The target is a DUF2007 domain-containing protein from Youngiibacter.

Target sequence: MIMFWNKREVFVGASMNDFNRVMNDLAADGIYHTYKVVSNMEGRGRTGTFGVDPDLLRTYYVYVNRKDLEKALHLIGR

Starting nanobody, numbered sequentially along the chain: EVQLVESGGGVVQPGGSLRLSCVASRIISDPFLRAWYRQTPGNQRDWLATIYSDGDTDYADSVKGRFTVSRDNAKNTVYLQMNSLRPEDTALYYCRDFFYSYWGQGTLVTVSS

Backbone model:
């Protein structure tokens, strides 16, 4: 179970492919995880970026329990 | 195209210290999750340390107390201070940026007498 006091961020990125890979890797090794997806539209507009790439519209976050942190980060870096 | 460039590797005696640097080839707009890994021949990369966007840090048990990760956002640079180095710390050290899925090319650290 992931609660606010034991929650650790193991991935943050704009690539949906990388996010999906991280999610699949954690699931395959039985590591319980949660995720969050946040729109980047406001930030990109303010930096003067023109054109819209759907893969850059969102930021993906993946979280684990701190007890699983080292295992998760080792696995994600393979 | 963005590249991460590690530097600061070298040959050091056991008990010695080195500071590694990781610089992005161009400015990345936010301080995102960056991590240090290392790899020996024939093995997978091992996670060592992570610095979060808010400046908090986490360490692998094998390096906790000996290695310190830090960041200078003005220079878009992440550092790894390595103290009390041991022969088993000999490896190619990599920096990783998760937001754009970039790896550096690595900097070699050799710990031998």
């Amino acid at each position: 179970m992931i609660m606010f006091w034991n929650k650790r961020e193991v991935f943050v990125g704009a690539s949906m492919n990388d996010f999906n890979r991280v999610m699949n890797d954690l699931a395959a090794d039985g590591i319980y995880h949660t995720y969050k997806v946040v729109s980047n539209m406001e930030g990109r507009g303010r930096t003067g970026t023109f054109g819209v790439d759907p893969d850059l519209l969102r930021t993906y976050y993946v979280y684990v329990n701190r007890k699983d942190l080292e295992k998760a980060l080792h696995l994600i870096g393979r | 195209e963005v590249q991460l460039v590690e530097s600061g590797g070298g040959v050091v005696q056991p008990g010695g210290s080195l500071r590694l640097s990781c610089v992005a080839s161009r400015i990345i707009s936010d301080p995102f999750l960056r991590a240090w890994y290392r790899q020996t021949p024939g093995n997978q990369r091992d996670w060592l340390a992570t610095i979060y966007s808010d400046g908090d840090t986490d360490y692998a048990d094998s390096v906790k107390g000996r290695f310190t990760v830090s960041r200078d956002n003005a220079k878009n640079t992440v550092y790894l201070q390595m103290n009390s180095l041991r022969p088993e710390d000999t490896a190619l050290y990599y920096c990783r940026d998760f937001f754009y899925s970039y790896w550096g090319q690595g900097t070699l650290v050799t710990v031998s007498s």

All structures here, and every gain or loss in binding, are computed predictions that no experiment has checked.

D58E, in the binder's CDR2, comes out behind the starting design in the prediction. D58 forms a salt bridge with target R8 and rests against target L69. Glutamate keeps the charge and adds a methylene, but the mutant cannot be placed reliably on the target, so a poor fit of the longer side chain is only a guess. The starting design remains the incumbent.

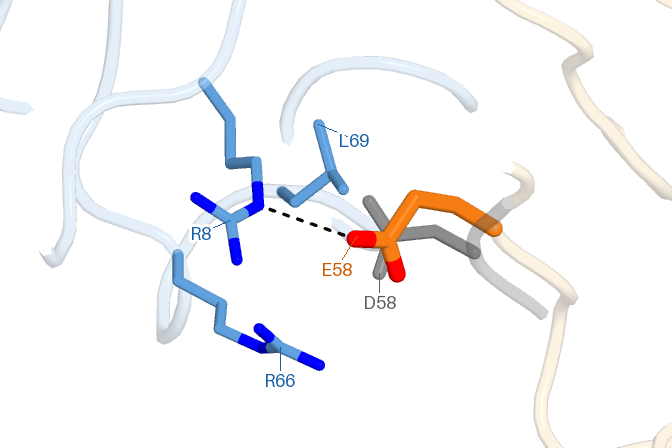
D58E near target R8, R66 and L69, with the old side chain in gray, the new one in orange and target residues in blue. These views use one predicted model apiece and draw its polar contacts as dashes; the discussion ignores those that don't recur across predictions.

With Y52Q, also in CDR2, the modelled interface improves greatly. The tyrosine simply leans on target E9, whereas glutamine touches target R8 and E9 and hydrogen bonds to the E9 backbone. Nearby, binder L33 gains contact with target E9 and V10, and the backbone of binder S53 bonds to E9. A slimmer, flexible amide probably lets the loop settle against this target strand. The mutant becomes the incumbent.

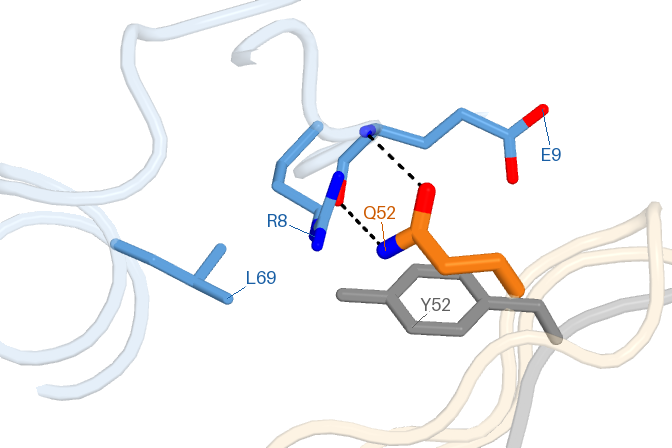
Y52Q with target R8, E9 and L69.

Next door in CDR2, S53N is predicted to be severely damaging. S53 hydrogen bonds to target E9 through both backbone and side chain. The larger asparagine may not fit that close arrangement, though the calculation yields no dependable pose in which to check. Serine stays.

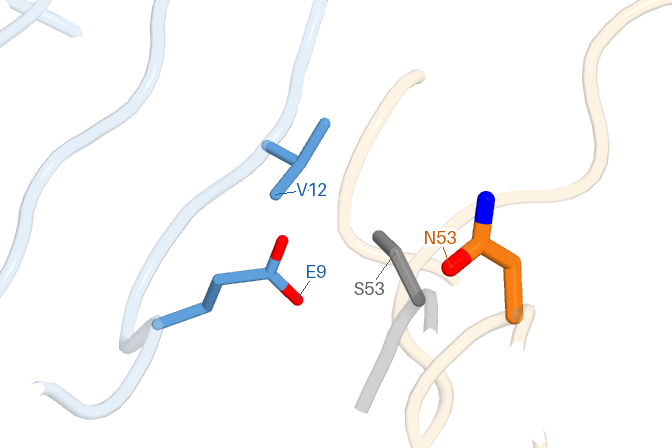
S53N laid onto the earlier design's pose, beside target E9 and V12.

The CDR1 swap L33Q is strongly disfavored by the calculation. Leucine lies along the target strand from E9 through V12, while glutamine reaches only E9. The binder also loses F32's contact with target V12, S53's backbone bond to target E9 and R96's bond to target I76. In this background, removing the hydrophobic side chain seems to loosen the wider interface, and the swap is dropped.

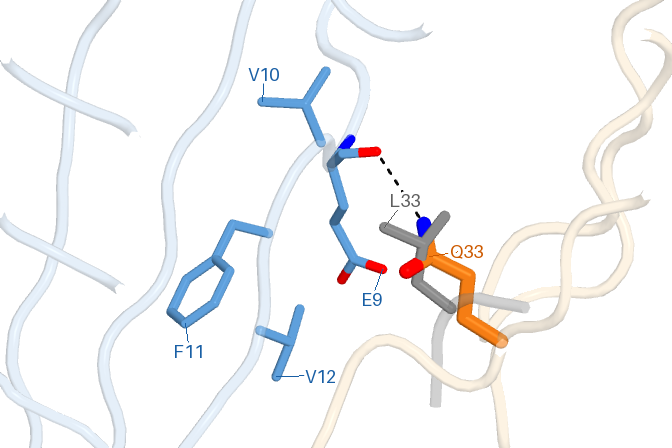
L33Q alongside target E9, V10, F11 and V12.

R96V, in CDR3, falls far behind the incumbent in the prediction. Arginine donates a hydrogen bond to the backbone of target I76, near the end of a helix. Valine, short and nonpolar, makes no lasting contact with the target. The pose shifts and binder D58 no longer packs against target R8, suggesting that the arginine helps orient the whole nanobody.

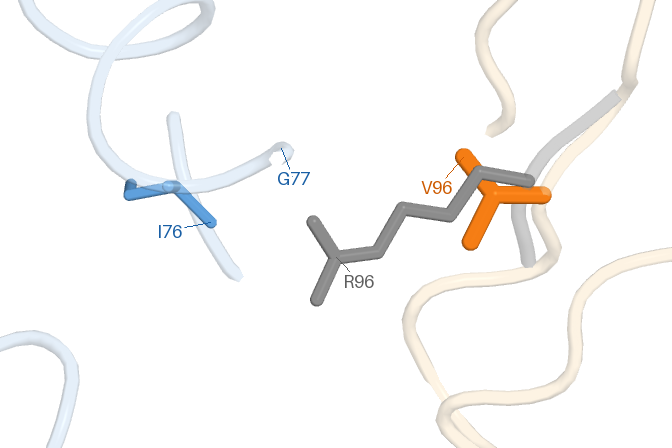
R96V near target I76 and G77.

L33Q+T50I+S101G, a swap in each CDR, is predicted to be advantageous and becomes the incumbent. Q33 now hydrogen bonds to the backbone of target E9 and V12 while lying against F11 and V12. I50 packs against target L73, which threonine only grazed, and binder A60 meets target E70. In exchange, G101 gives up serine's bond to target D18, binder F32 leaves target V12, and binder Q52 loses its packing against target R8 and E9. Since L33Q alone fared badly, its companions may seat the binder so that the amide finds partners, but their separate shares are unresolved.

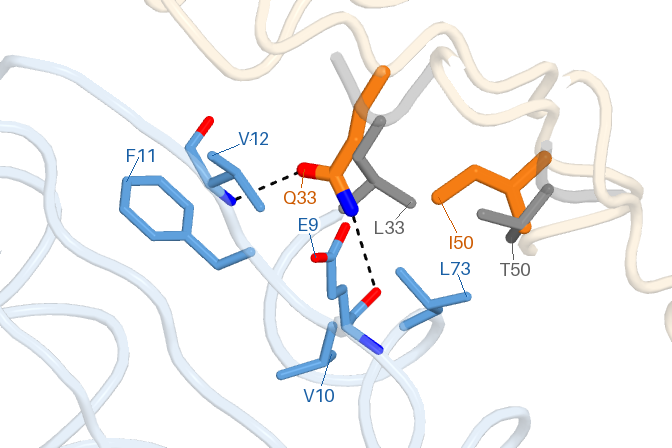
L33Q and T50I with target E9, V10, F11, V12 and L73.

The modelled interface deteriorates with Q52Y, which restores the original CDR2 tyrosine. The hydrogen bond to the backbone of target E9 gives way to simple packing. Binder Q33 loses target F11 and its bond to the V12 backbone, and binder F98 moves from target F11 to V10. Glutamine is kept, apparently suiting this strand better in both backgrounds.

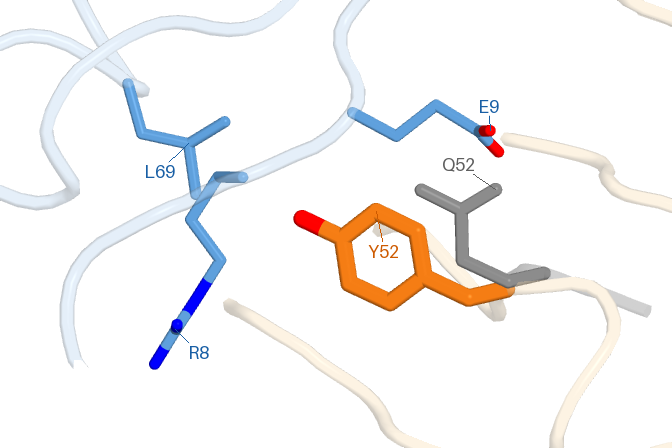
Q52Y beside target R8, E9 and L69.

In CDR3, F98I is disfavored by the calculation. The phenylalanine ring spans target F11 on the strand and L73 on the helix, whereas isoleucine retains only F11. Both side chains are hydrophobic, so reach and shape are the likely difference. The incumbent stands.

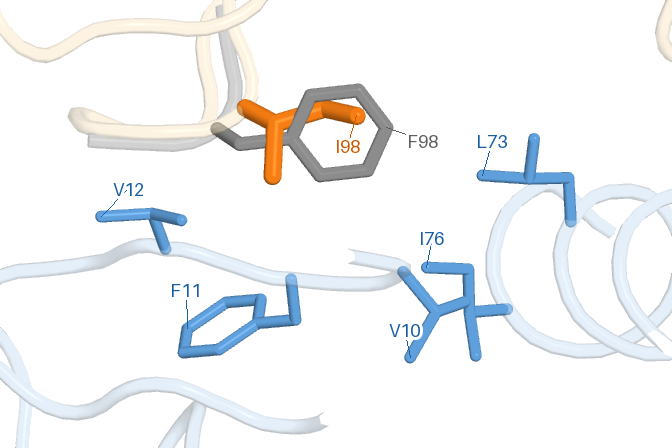
F98I among target V10, F11, V12, L73 and I76.

D58G+R96Y+F98L, across CDR2 and CDR3, comes out far behind in the prediction. G58 forfeits the salt bridge to target R8 and only brushes L69. Y96 has no stable contact to replace the bond to target I76, and L98 trades target F11 and L73 for glancing contact with V10 and V12. Binder Q33 also loses target F11. Binder D56 picks up a salt bridge to R8 and binder W47 reaches L69, evidently without making up the deficit. No single swap can be blamed, and none is kept.

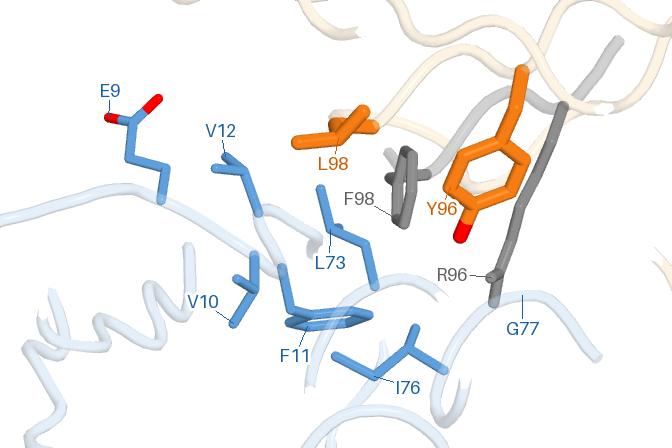
R96Y and F98L with target E9 through V12, L73, I76 and G77.

Q52N+R96I+F98S, in the same loops, is predicted to be highly damaging. In the incumbent, Q52 and R96 bond to the target backbone at E9 and I76, and F98 covers target F11 and L73. The swaps shorten the amide, remove a hydrogen bond donor and replace a ring with a small polar group. Any of these could matter, but without a trustworthy pose there are no new contacts to explain the result.

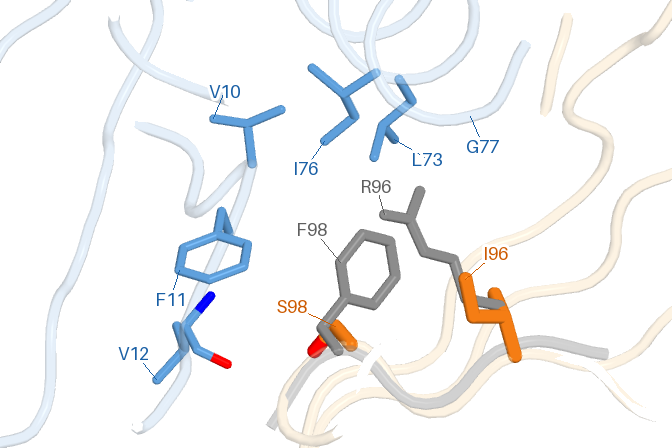
R96I and F98S laid onto the earlier design's pose, near target F11, L73, I76 and G77.

The calculation strongly disfavors F99P in CDR3. F99 lies over target G13 and A14 and forms a backbone-to-backbone hydrogen bond with A14. Proline has neither an aromatic ring nor a backbone NH, and merely skims target I76. The binder gains contacts from P31 to target Y61 and from Q52 and S53 to target E9, but loses those from R45 to target G77 and A60 to target E70. Proline's constrained backbone probably disrupts the pairing of this loop with the target.

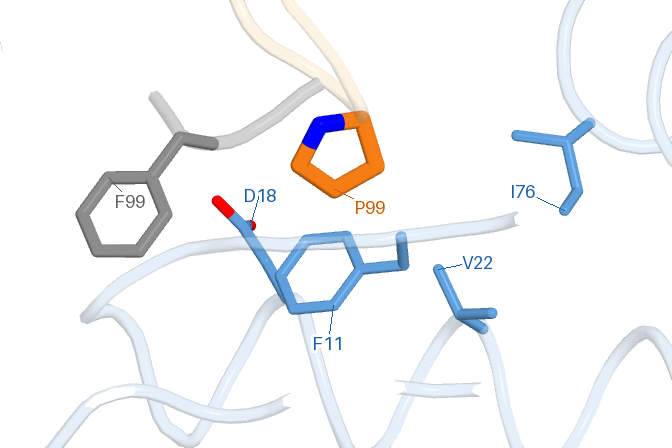
F99P with the old binder laid onto the new pose, showing target F11, D18, V22 and I76.

With F98M, the modelled interface deteriorates sharply. In place of the ring's packing against target F11 and L73, methionine makes only faint contact with V10, V12, L73 and I76. Binder Q33 loses target F11, and binder F99 loses its backbone bond to target A14. A flexible chain seems unable to brace CDR3 as the ring does.

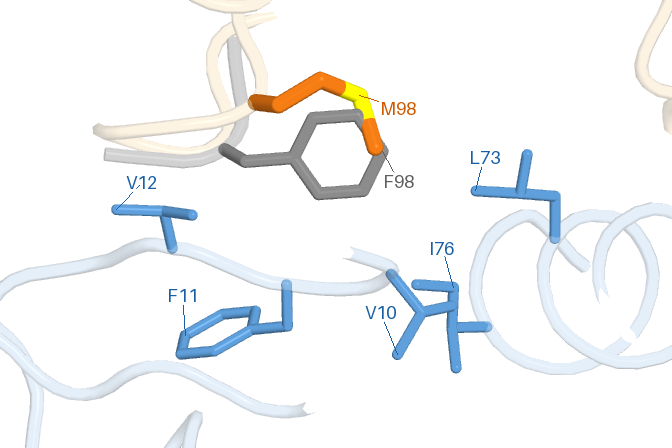
F98M among target V10, F11, V12, L73 and I76.

I50V, in CDR2, comes out behind the incumbent in the prediction. Valine still touches target L73, but binder Q33 no longer packs against target F11 and V12. Isoleucine's extra carbon may therefore support Q33 indirectly, which would fit the poor showing of glutamine at 33 when position 50 was threonine.

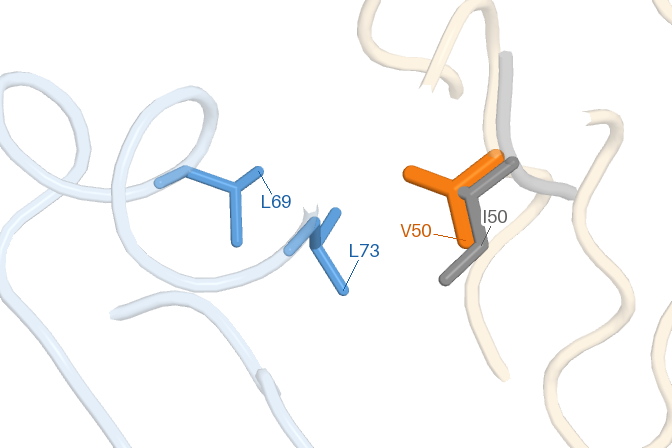
I50V next to target L69 and L73.

Back in CDR3, F98V is predicted to be very damaging. Valine keeps target F11 but cannot reach L73. Binder Y37 also loses its packing against L73, and the backbone bond between binder F99 and target A14 disappears. These wider losses may explain why valine costs more than isoleucine here. Phenylalanine stays.

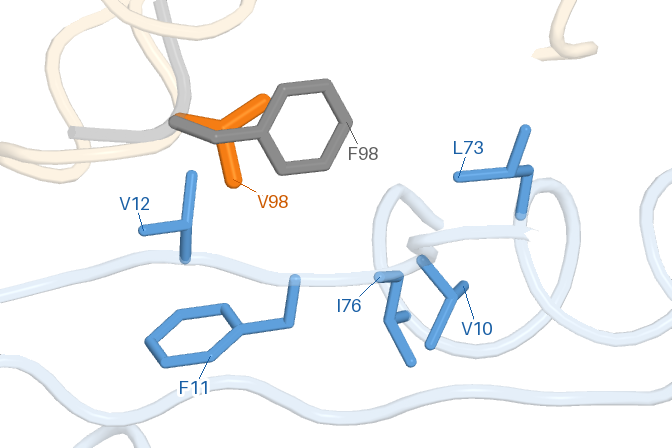
F98V with target V10, F11, V12, L73 and I76.

P31G, in CDR1, comes out ahead in the prediction and takes over as the incumbent. Proline rests against target V12 and T59, while glycine has no persistent contact, so the contacts do not explain the gain. One possibility is that a more flexible backbone relieves strain in the loop carrying binder Q33.

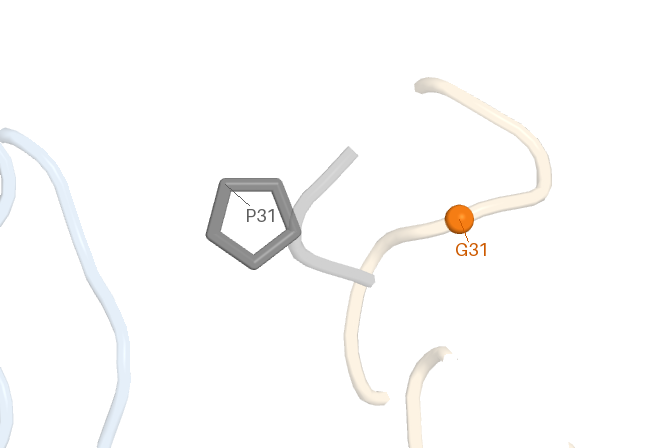
P31G with the old binder laid onto the new pose and no target residue close enough to draw.

Q33L, a return to the original CDR1 leucine, is disfavored by the calculation. Leucine again lies along target E9 through V12, but its side chain cannot hydrogen bond to their backbone. Binder Q52 regains packing against target R8 and E9, and binder S53 its backbone bond to E9. Meanwhile binder D46 loses its bond to target H74, and binder A60 leaves target E70. Glutamine appears preferable once its surroundings let it bond to the strand, and it is retained.

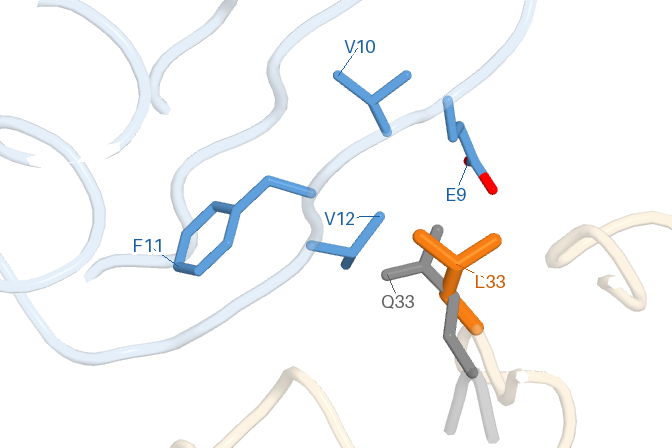
Q33L alongside target E9, V10, F11 and V12.

The best design overall carries P31G+L33Q+T50I+Y52Q+S101G. It comes out far ahead of the start in the prediction, with a confidently modelled interface.

Final sequence: EVQLVESGGGVVQPGGSLRLSCVASRIISDGFQRAWYRQTPGNQRDWLAIIQSDGDTDYADSVKGRFTVSRDNAKNTVYLQMNSLRPEDTALYYCRDFFYGYWGQGTLVTVSS

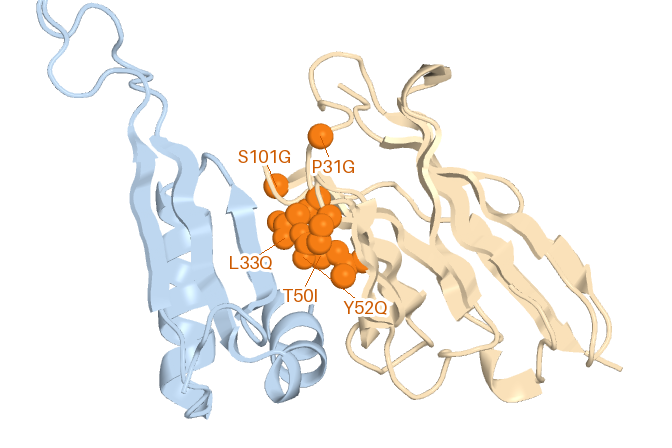
The whole final complex, with the target in pale blue, the binder in pale orange and side chains that differ from the start as orange spheres.

Against this target, the predictions favor a binder that hydrogen bonds to exposed backbone and covers the hydrophobic patch formed by target F11 and L73. Along the target strand and the following loop, that means binder glutamines at 33 and 52, bonding to E9 and V12, and binder F99 pairing with A14. Over the patch, it means phenylalanine at binder position 98 and isoleucine at 50. At the edges, binder R96 reaches the backbone of target I76 and binder D58 pairs with target R8. Serine is preferred to asparagine at binder position 53, and glycine to proline at 31. Binder framework residues, including Y37, R45, D46, W47 and W103, line the target from E70 to R78, though no swap tests them.

The calculations disfavor aliphatic or flexible replacements for the ring at 98, proline at 99, valine at 50 or 96, tyrosine at 52 and even the conservative glutamate at 58. They favor glutamine at 33 only conditionally: it falls behind when introduced without T50I and S101G, and comes out ahead in their company, where its amide finds the target backbone.